# Substitutions in an antibody Fv directed at a Streptomyces DUF4873 protein

The target was a DUF4873 domain-containing protein from Streptomyces, possibly a single domain of it. The site centred on a glutamate-rich strand, with neighbouring loops and part of a helix. No binding was measured for this work; every structure and outcome was computed.

Target sequence: MKSYTGNAVVLVNAREIEAEVDMRQHIEYVQVGKDHLPGPTSWDGRLSVPAREGWTIESADQPHLLIGDSAAEFLISGGDPSTGEFTIRGNGAQPF

Starting Fv: VH: QVQLVQSGGEVKKPGASVKVSCKASGYNSDLFALSWVRQAPGQGLEWMGWIDEVDGETKYAQKVQGRVSMTIDTHTSTANMELRSLRSDDTAVYYCAKVRIYVTRKGRVPGLYVWGQGTTVTVSS VL: DVVMTQSPLSLPVTLGQPASISCRSSQSLVLSNGNSFLSWFQQRPGQSPRRLIYKGSNRSSGVPDRFSGSGSGTDFTLKISRVEAEDVGVYYCMQNVQDPLTFGGGTKVEIK

The two are predicted to dock like this:
Amino acid sequence: MKSYTGNAVVLVNAREIEAEVDMRQHIEYVQVGKDHLPGPTSWDGRLSVPAREGWTIESADQPHLLIGDSAAEFLISGGDPSTGEFTIRGNGAQPF
Amino acid sequence: QVQLVQSGGEVKKPGASVKVSCKASGYNSDLFALSWVRQAPGQGLEWMGWIDEVDGETKYAQKVQGRVSMTIDTHTSTANMELRSLRSDDTAVYYCAKVRIYVTRKGRVPGLYVWGQGTTVTVSS
Amino acid sequence: DVVMTQSPLSLPVTLGQPASISCRSSQSLVLSNGNSFLSWFQQRPGQSPRRLIYKGSNRSSGVPDRFSGSGSGTDFTLKISRVEAEDVGVYYCMQNVQDPLTFGGGTKVEIK
Repeated sequence: MKSYTGNAVVLVNAREIEAEVDMRQHIEYVQVGKDHLPGPTSWDGRLSVPAREGWTIESADQPHLLIGDSAAEFLISGGDPSTGEFTIRGNGAQPF
Repeated sequence: QVQLVQSGGEVKKPGASVKVSCKASGYNSDLFALSWVRQAPGQGLEWMGWIDEVDGETKYAQKVQGRVSMTIDTHTSTANMELRSLRSDDTAVYYCAKVRIYVTRKGRVPGLYVWGQGTTVTVSS
Repeated sequence: DVVMTQSPLSLPVTLGQPASISCRSSQSLVLSNGNSFLSWFQQRPGQSPRRLIYKGSNRSSGVPDRFSGSGSGTDFTLKISRVEAEDVGVYYCMQNVQDPLTFGGGTKVEIK
């Protein structure tokens, strides 16, 4: 299980938006015979952006979260666009 | 690779207007923000302004304020810059440059990263 | 306005030798998270500018690794570790911290 707390960038509509995140990875293990093998990964957590960008992010198509050199698409799962404070999720490889 | 292709060079008389177009094409050619920069013969680079089509905001350099208009048509990925009331000191190569907007806690700043080939505008009597 | 001062104005270099170009701003170019908003552009003779470096030290895609940017705050350097013939041209720094965007006066690199 991986986690990341710190600075990130949201990529949307030719914008790079400074963000702060607190993210955790989840790995679902599936049983195949006697073995427990790693199945799909997912990740979720908290995203904070400047408040003026909250509606841009809430309405964006295919926003990506960039941490270091890695980027992944995410979905909004909750939060308040007027404050720029969100909960987000993604499937597959995390960007941390 | 995105490419910016500009309209051809023009010769104008003082007092006329010129419109320079800039079309984005290729991979990742969405055009949401653009800047214009000019270069007089033998001189350095001079910023003219930039447009953010997402927010509908435009900022012009003070030297050209009131004489310039910039637009982007996002459906055709084509931008236009019009400079009116031309003077001889408007003679320059005019470049478009694709903008990536960096949004920080202090504000939004444009980063210029891909440039067009340039359009020579000559203003002479 | 932020004033950008480049030195030297002219830089004759020998092929294969290093070159170094300085850019100084009249104000800090550092914003939040420590990024410096300074770009370097190369303009080869008869061509449009090409971005080499953004945010002080990030090399653009397709730019050879002999180019590097360093510095922060108000003092920045572009280095070419081994000058090649194709590196001839004028190099400009630019701040994008505030409007109006401003460029340095340029540094002309020539092979001697």

Residues are numbered sequentially along each chain, not by an antibody scheme. Binder residues are labelled heavy or light, and all others belong to the target.

In the starting model, CDR-H3 ran alongside the target strand, with heavy Ile101 and heavy Val103 making backbone-to-backbone hydrogen bonds with Ala14, Glu16 and Glu18. Salt bridges linked Arg15 to heavy Asp52 and heavy Asp55, Glu16 to heavy Arg100 and light Lys55, and Glu20 to heavy Arg105. Each variant was compared with its parent, the best design at that point.

## 1. Heavy Asp55→Lys

Heavy Asp55→Lys was predicted to diminish binding sharply. This CDR-H2 aspartate had formed a salt bridge with Arg15, and with lysine the Fv could not be placed reliably. In this parent, putting a positive charge beside the arginine probably turned attraction into repulsion.

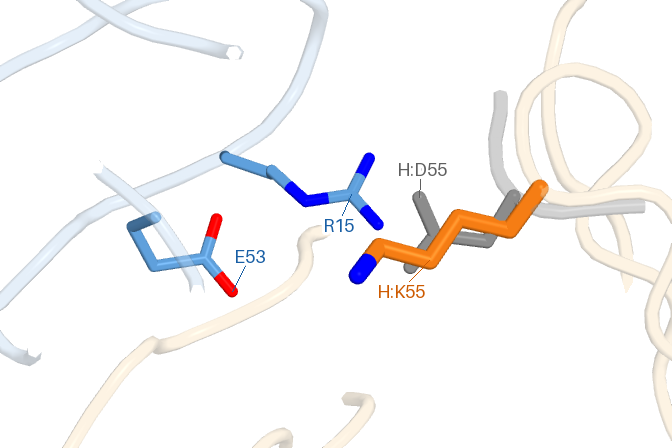
Heavy Asp55→Lys is overlaid on the parent's pose near Arg15 and Glu53, with the old side chain gray, the new one orange and target residues blue. In every panel, a dashed line is a polar contact in that particular model; the text follows the consensus of the predictions, so the two can differ.

## 2. Heavy Asp55→Lys + heavy Arg100→Glu + heavy Tyr102→Leu + heavy Gly107→Ser

This variant was far less likely to bind, by the model. In the parent, heavy Asp55 paired with Arg15, heavy Arg100 and heavy Tyr102 lay against Glu16, and heavy Gly107 grazed Arg52. No dependable complex emerged. The charge reversals would each replace a salt bridge with like charges, although the effects of the individual substitutions could not be separated.

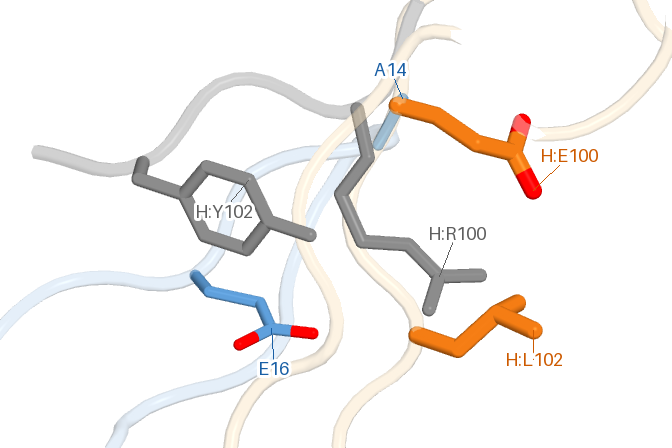
Heavy Arg100→Glu + heavy Tyr102→Leu are overlaid on the parent's pose beside Ala14 and Glu16.

## 3. Heavy Tyr102→Lys + light Asn33→Ser

The pair was expected to hurt binding greatly. The ring of heavy Tyr102 had rested on Glu16, while light Asn33 in CDR-L1 hydrogen-bonded to Glu18. Although lysine might seem suited to an acidic strand, the variant's placement was uncertain. Loss of aromatic packing, the shorter reach of serine, or both may have been responsible.

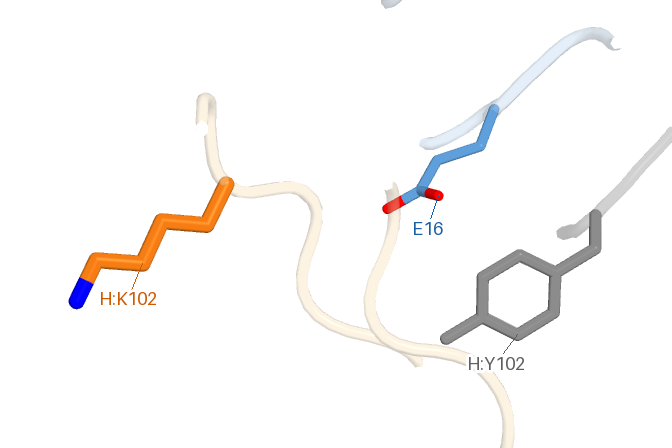
Heavy Tyr102→Lys is shown on the parent's pose with Glu16.

## 4. Heavy Ile101→Asp + heavy Arg105→Gly

Predicted binding fell steeply with these CDR-H3 substitutions. Heavy Ile101 had paired with the target backbone and leaned on Arg15, and heavy Arg105 had made a backbone hydrogen bond to Glu18 and a salt bridge with Glu20. The model found no convincing arrangement for the variant. Aspartate and glycine both favor strand geometry poorly, so either could have disturbed the pairing.

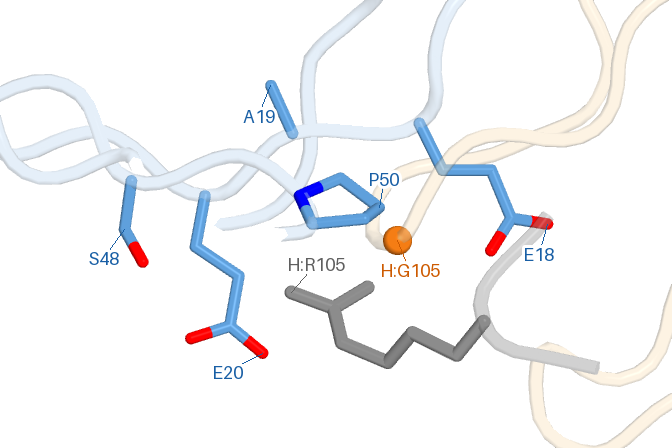
Heavy Arg105→Gly is laid onto the parent's pose near Glu18, Glu20 and Pro50.

## 5. Light Phe37→Tyr

Light Phe37→Tyr made the Fv less likely to bind, by the model. This CDR-L1 residue had no persistent contact with the target, yet adding a hydroxyl left the complex poorly defined. The contacts did not explain the loss.

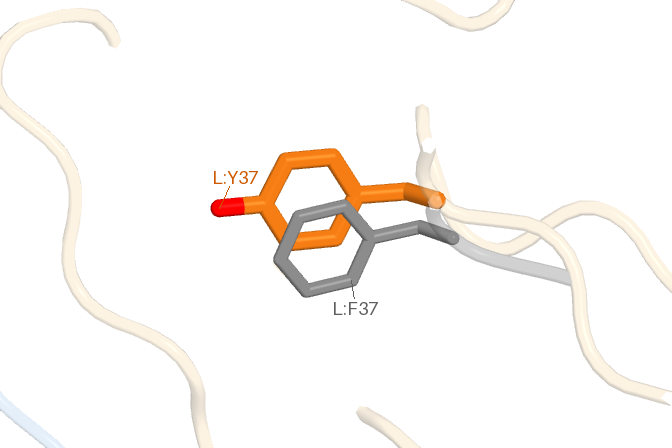
Light Phe37→Tyr is shown with no target residue near enough to draw.

## 6. Heavy Arg100→Lys + heavy Arg105→Tyr

Together these substitutions were predicted to boost binding, and the variant became the parent. Heavy Lys100 preserved the packing and salt bridge with Glu16. Heavy Tyr105 gave up the Glu20 salt bridge and settled against Glu18, Val49 and Pro50. Elsewhere, heavy Phe32 lost contact with Ala14, and light Asn33 lost its hydrogen bond to Glu18. An aromatic ring suits the nonpolar valine and proline, a plausible source of the gain, but neither substitution was made alone.

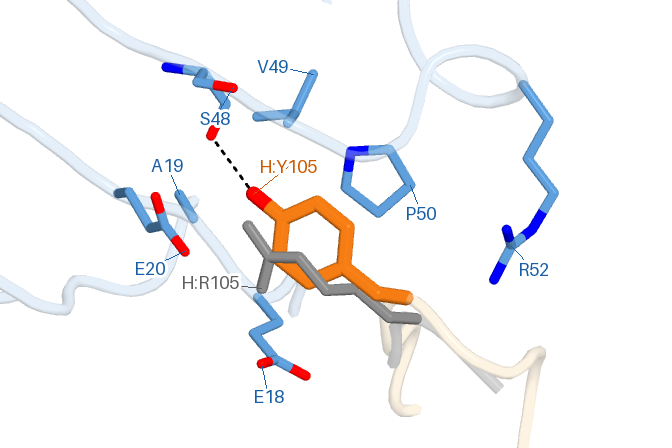
Heavy Arg105→Tyr is shown with Glu18, Glu20, Val49 and Pro50.

## 7. Heavy Lys106→Thr

Heavy Lys106→Thr was expected to help binding and was carried forward. Both residues only brushed Arg52, so direct contacts offered little explanation. Removing a positive charge near that arginine, or restraining CDR-H3 with a β-branched residue, may have contributed.

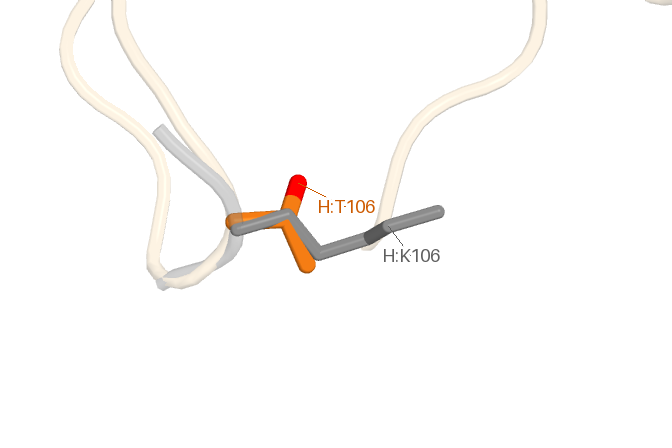
Heavy Lys106→Thr is shown without target residues, none being close enough to draw.

## 8. Heavy Asp55→Lys + heavy Tyr105→Ala

By the model, this combination was much less likely to bind. In the parent, heavy Asp55 bridged to Arg15 while lying near the like-charged Glu53. Heavy Tyr105 covered Glu18, Val49 and Pro50 and hydrogen-bonded to the Ser48 backbone. The variant had no reliable docked position, perhaps because separate parts of the interface were disrupted at once.

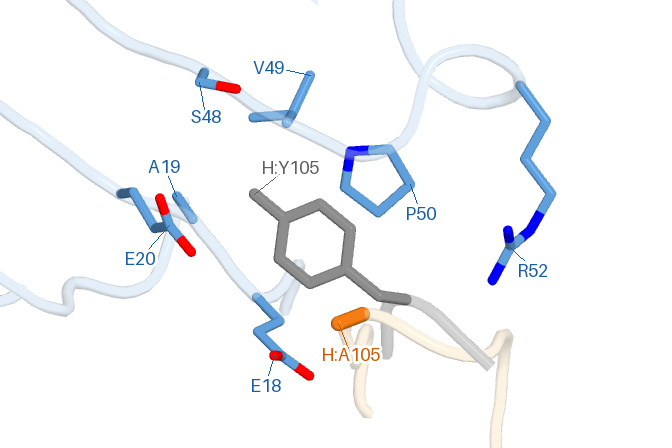
Heavy Tyr105→Ala is overlaid on the parent's pose with Glu18, Ser48, Val49 and Pro50.

## 9. Heavy Asp55→Lys + light Asp99→Leu

A large loss of binding was predicted for this pair. Heavy Asp55 had paired with Arg15, whereas light Asp99 in CDR-L3 had no lasting target contact. The bound arrangement became uncertain. Reversing the charge beside Arg15 was the more obvious suspect, though an indirect effect from the light chain remained possible.

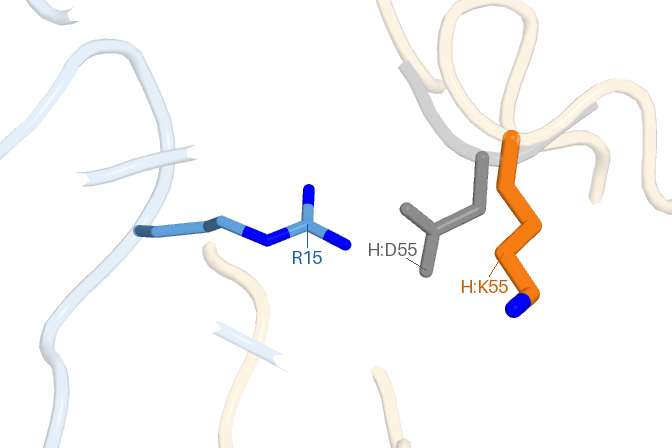
Heavy Asp55→Lys is placed on the parent's pose beside Arg15.

## 10. Heavy Tyr105→Ala

On its own, heavy Tyr105→Ala was predicted to diminish binding. Alanine kept the backbone hydrogen bond to Glu18 but lost the packing against Glu18, Val49 and Pro50, along with the bond to Ser48. This isolated a contribution from the tyrosine side chain. The loss was milder than in variant 8, suggesting that heavy Lys55 had done additional harm there.

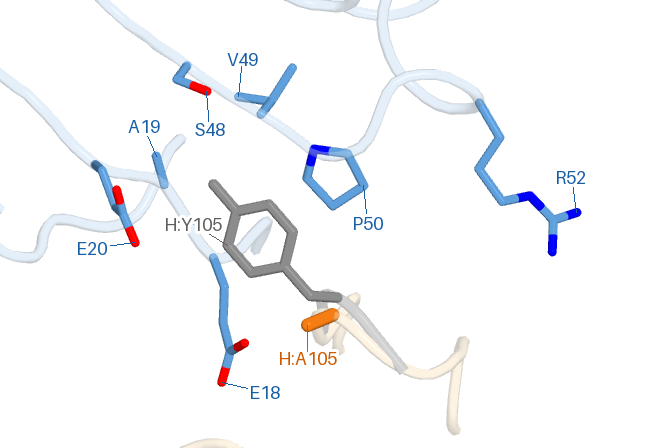
Heavy Tyr105→Ala is shown with Glu18, Ser48, Val49 and Pro50.

## 11. Heavy Asp55→Lys + heavy Tyr102→Leu

These substitutions were expected to hurt binding severely. They removed an acidic partner of Arg15 and the ring lying on Glu16, and no trustworthy pose resulted. Branched leucine may be a poor replacement for a flat ring, but heavy Tyr102 was never changed alone, so its share was unresolved.

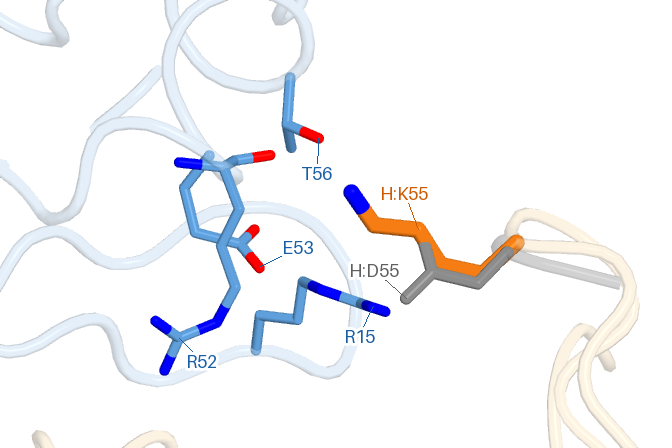
Heavy Asp55→Lys is overlaid on the parent's pose among Arg15, Arg52, Glu53 and Thr56.

## 12. Heavy Phe32→Asp + heavy Tyr105→Leu

The model rated this variant far less likely to bind. Heavy Phe32 in CDR-H1 had rested against Asn13, and heavy Tyr105 against Glu18, Val49 and Pro50. The new contacts could not be defined with confidence. Aspartate would offer little packing surface and leucine lacks a hydroxyl for Ser48, so either change could have mattered.

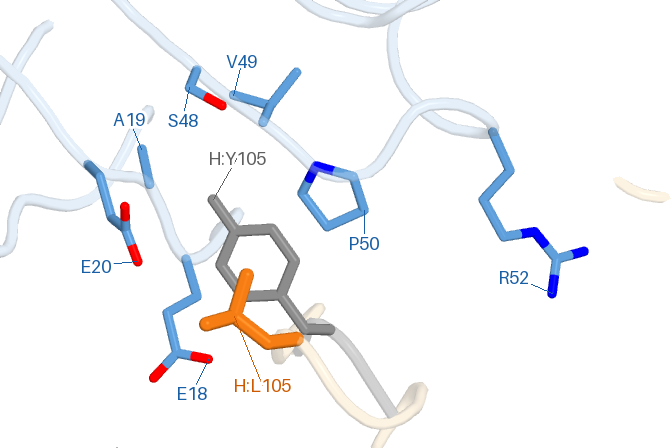
Heavy Tyr105→Leu is shown near Glu18, Ser48, Val49 and Pro50.

## 13. Heavy Gly107→Ser + heavy Val109→His + heavy Gly111→Asp + light Ser36→Asn

This set was predicted to boost binding, and all four substitutions entered the parent. Heavy Gly107 had made a backbone hydrogen bond to Arg52, but none of the new residues touched the target consistently, leaving the gain unexplained by contacts. Replacing glycines may have stiffened CDR-H3, although no single substitution could be credited.

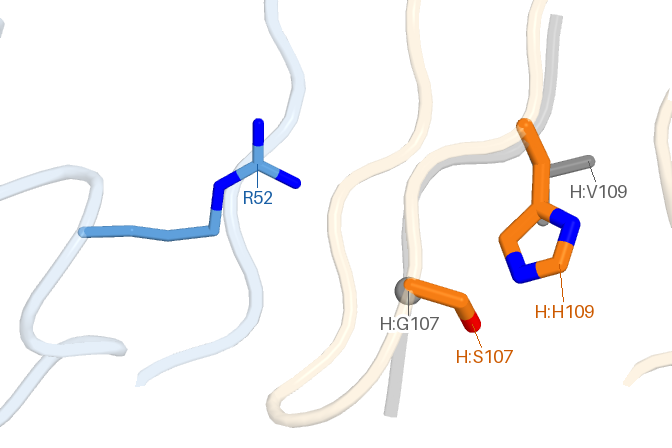
Heavy Gly107→Ser + heavy Val109→His are shown with Arg52.

## 14. Heavy Asp55→Lys

In this parent, heavy Asp55→Lys left predicted binding about unchanged, and it was not retained. Lysine lost the salt bridge with Arg15 and lay against that residue despite their like charges. However, it formed a salt bridge with Glu53 and hydrogen bonds to Thr56 and the Arg52 backbone. Heavy Phe32 regained Ala14, while heavy Val54 and heavy Val103 lost their packing against Arg15.

The new interactions apparently offset those lost. The contrast with variant 1 showed that the predicted effect of a substitution can depend on the surrounding sequence.

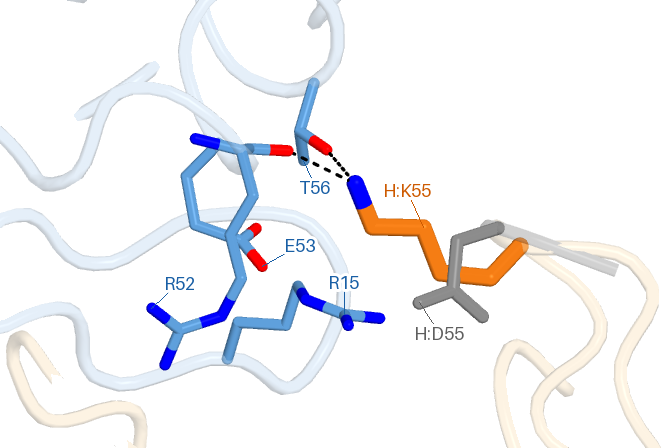
Heavy Asp55→Lys is shown with Arg15, Arg52, Glu53 and Thr56.

## 15. Heavy Asp55→Trp + heavy Thr104→His

Binding was predicted to diminish greatly with this pair. Heavy Trp55 exchanged the Arg15 salt bridge for packing against Arg52 and a hydrogen bond to Glu53. Heavy His104 packed against Glu18 and hydrogen-bonded to it, where threonine had only skimmed Glu18 and Pro50. Light Lys55 also gained a salt bridge with Glu16.

However, packing was lost between heavy Lys100 and Glu16, heavy Val103 and Arg15, and heavy Tyr105 and Glu18. The bulkier residues may have made their contacts at the expense of the close fit of CDR-H3 along the strand.

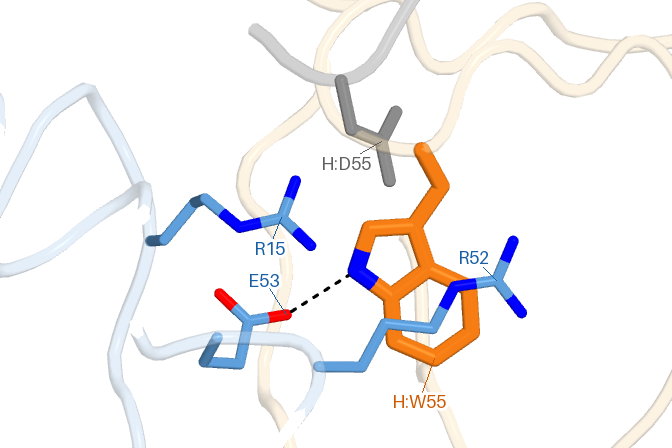
Heavy Asp55→Trp is shown beside Arg15, Arg52 and Glu53.

## 16. Heavy Phe32→His + heavy Arg108→Ser

This variant was more likely to bind, by the model, and both substitutions were kept. Heavy His32 maintained the packing against Asn13. Heavy Arg108 had held a positive charge close to Arg15, whereas serine made only glancing contact with Arg15 and Arg52. Heavy Val54 no longer rested on Arg15. Relief of charge repulsion was a reasonable explanation, though the histidine may also have contributed.

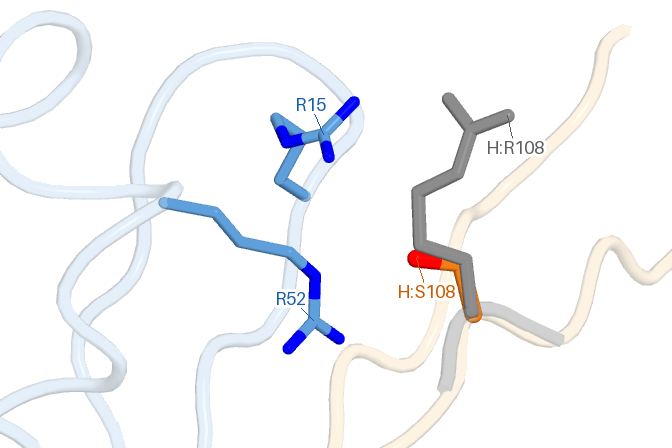
Heavy Arg108→Ser is shown with Arg15 and Arg52.

## Final design and preferences of the site

Variant 16 was the best design overall, with a confidently modelled interface, and was predicted to be far more likely to bind than the starting Fv. Its heavy chain carried Phe32→His + Arg100→Lys + Arg105→Tyr + Lys106→Thr + Gly107→Ser + Arg108→Ser + Val109→His + Gly111→Asp, and its light chain carried Ser36→Asn.

Final Fv: VH: QVQLVQSGGEVKKPGASVKVSCKASGYNSDLHALSWVRQAPGQGLEWMGWIDEVDGETKYAQKVQGRVSMTIDTHTSTANMELRSLRSDDTAVYYCAKVKIYVTYTSSHPDLYVWGQGTTVTVSS VL: DVVMTQSPLSLPVTLGQPASISCRSSQSLVLSNGNNFLSWFQQRPGQSPRRLIYKGSNRSSGVPDRFSGSGSGTDFTLKISRVEAEDVGVYYCMQNVQDPLTFGGGTKVEIK

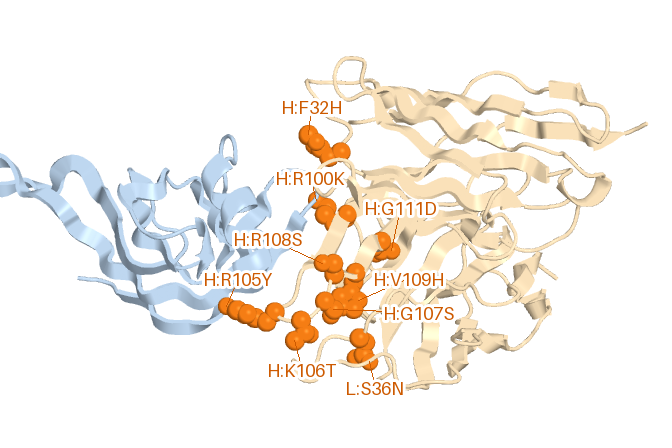
The whole final complex is shown with the target pale blue, the binder pale orange and side chains that differ from the start as orange spheres.

The predictions favored a CDR-H3 that paired with the target backbone from Ala14 to Glu18 through the β-branched, nonpolar heavy Ile101 and heavy Val103. Around this core, they favored a positive side chain at heavy 100 and a ring at heavy 102 for Glu16, and a ring at heavy 32 for Asn13, although these positions were varied only in combinations. Support was most direct for tyrosine at heavy 105, lying against Glu18, Val49 and Pro50 and bonding to Ser48. In the final model, heavy Asp52 supplied the acidic partner for Arg15, light Asn33 hydrogen-bonded to Glu18, and the CDR-H3 backbone held Arg52.

Near Arg15 and Arg52, the preferred designs had small neutral residues at heavy 106 and heavy 108 in place of basic ones. Aspartate remained the safest choice at heavy 55, even though its salt bridge was not among the final contacts; lysine there was at best neutral. The predictions argued against tyrosine at light 37, and against combinations that reversed the charge facing Glu16, put poor strand formers into the paired segment, removed interface rings, or added bulk at both heavy 55 and heavy 104.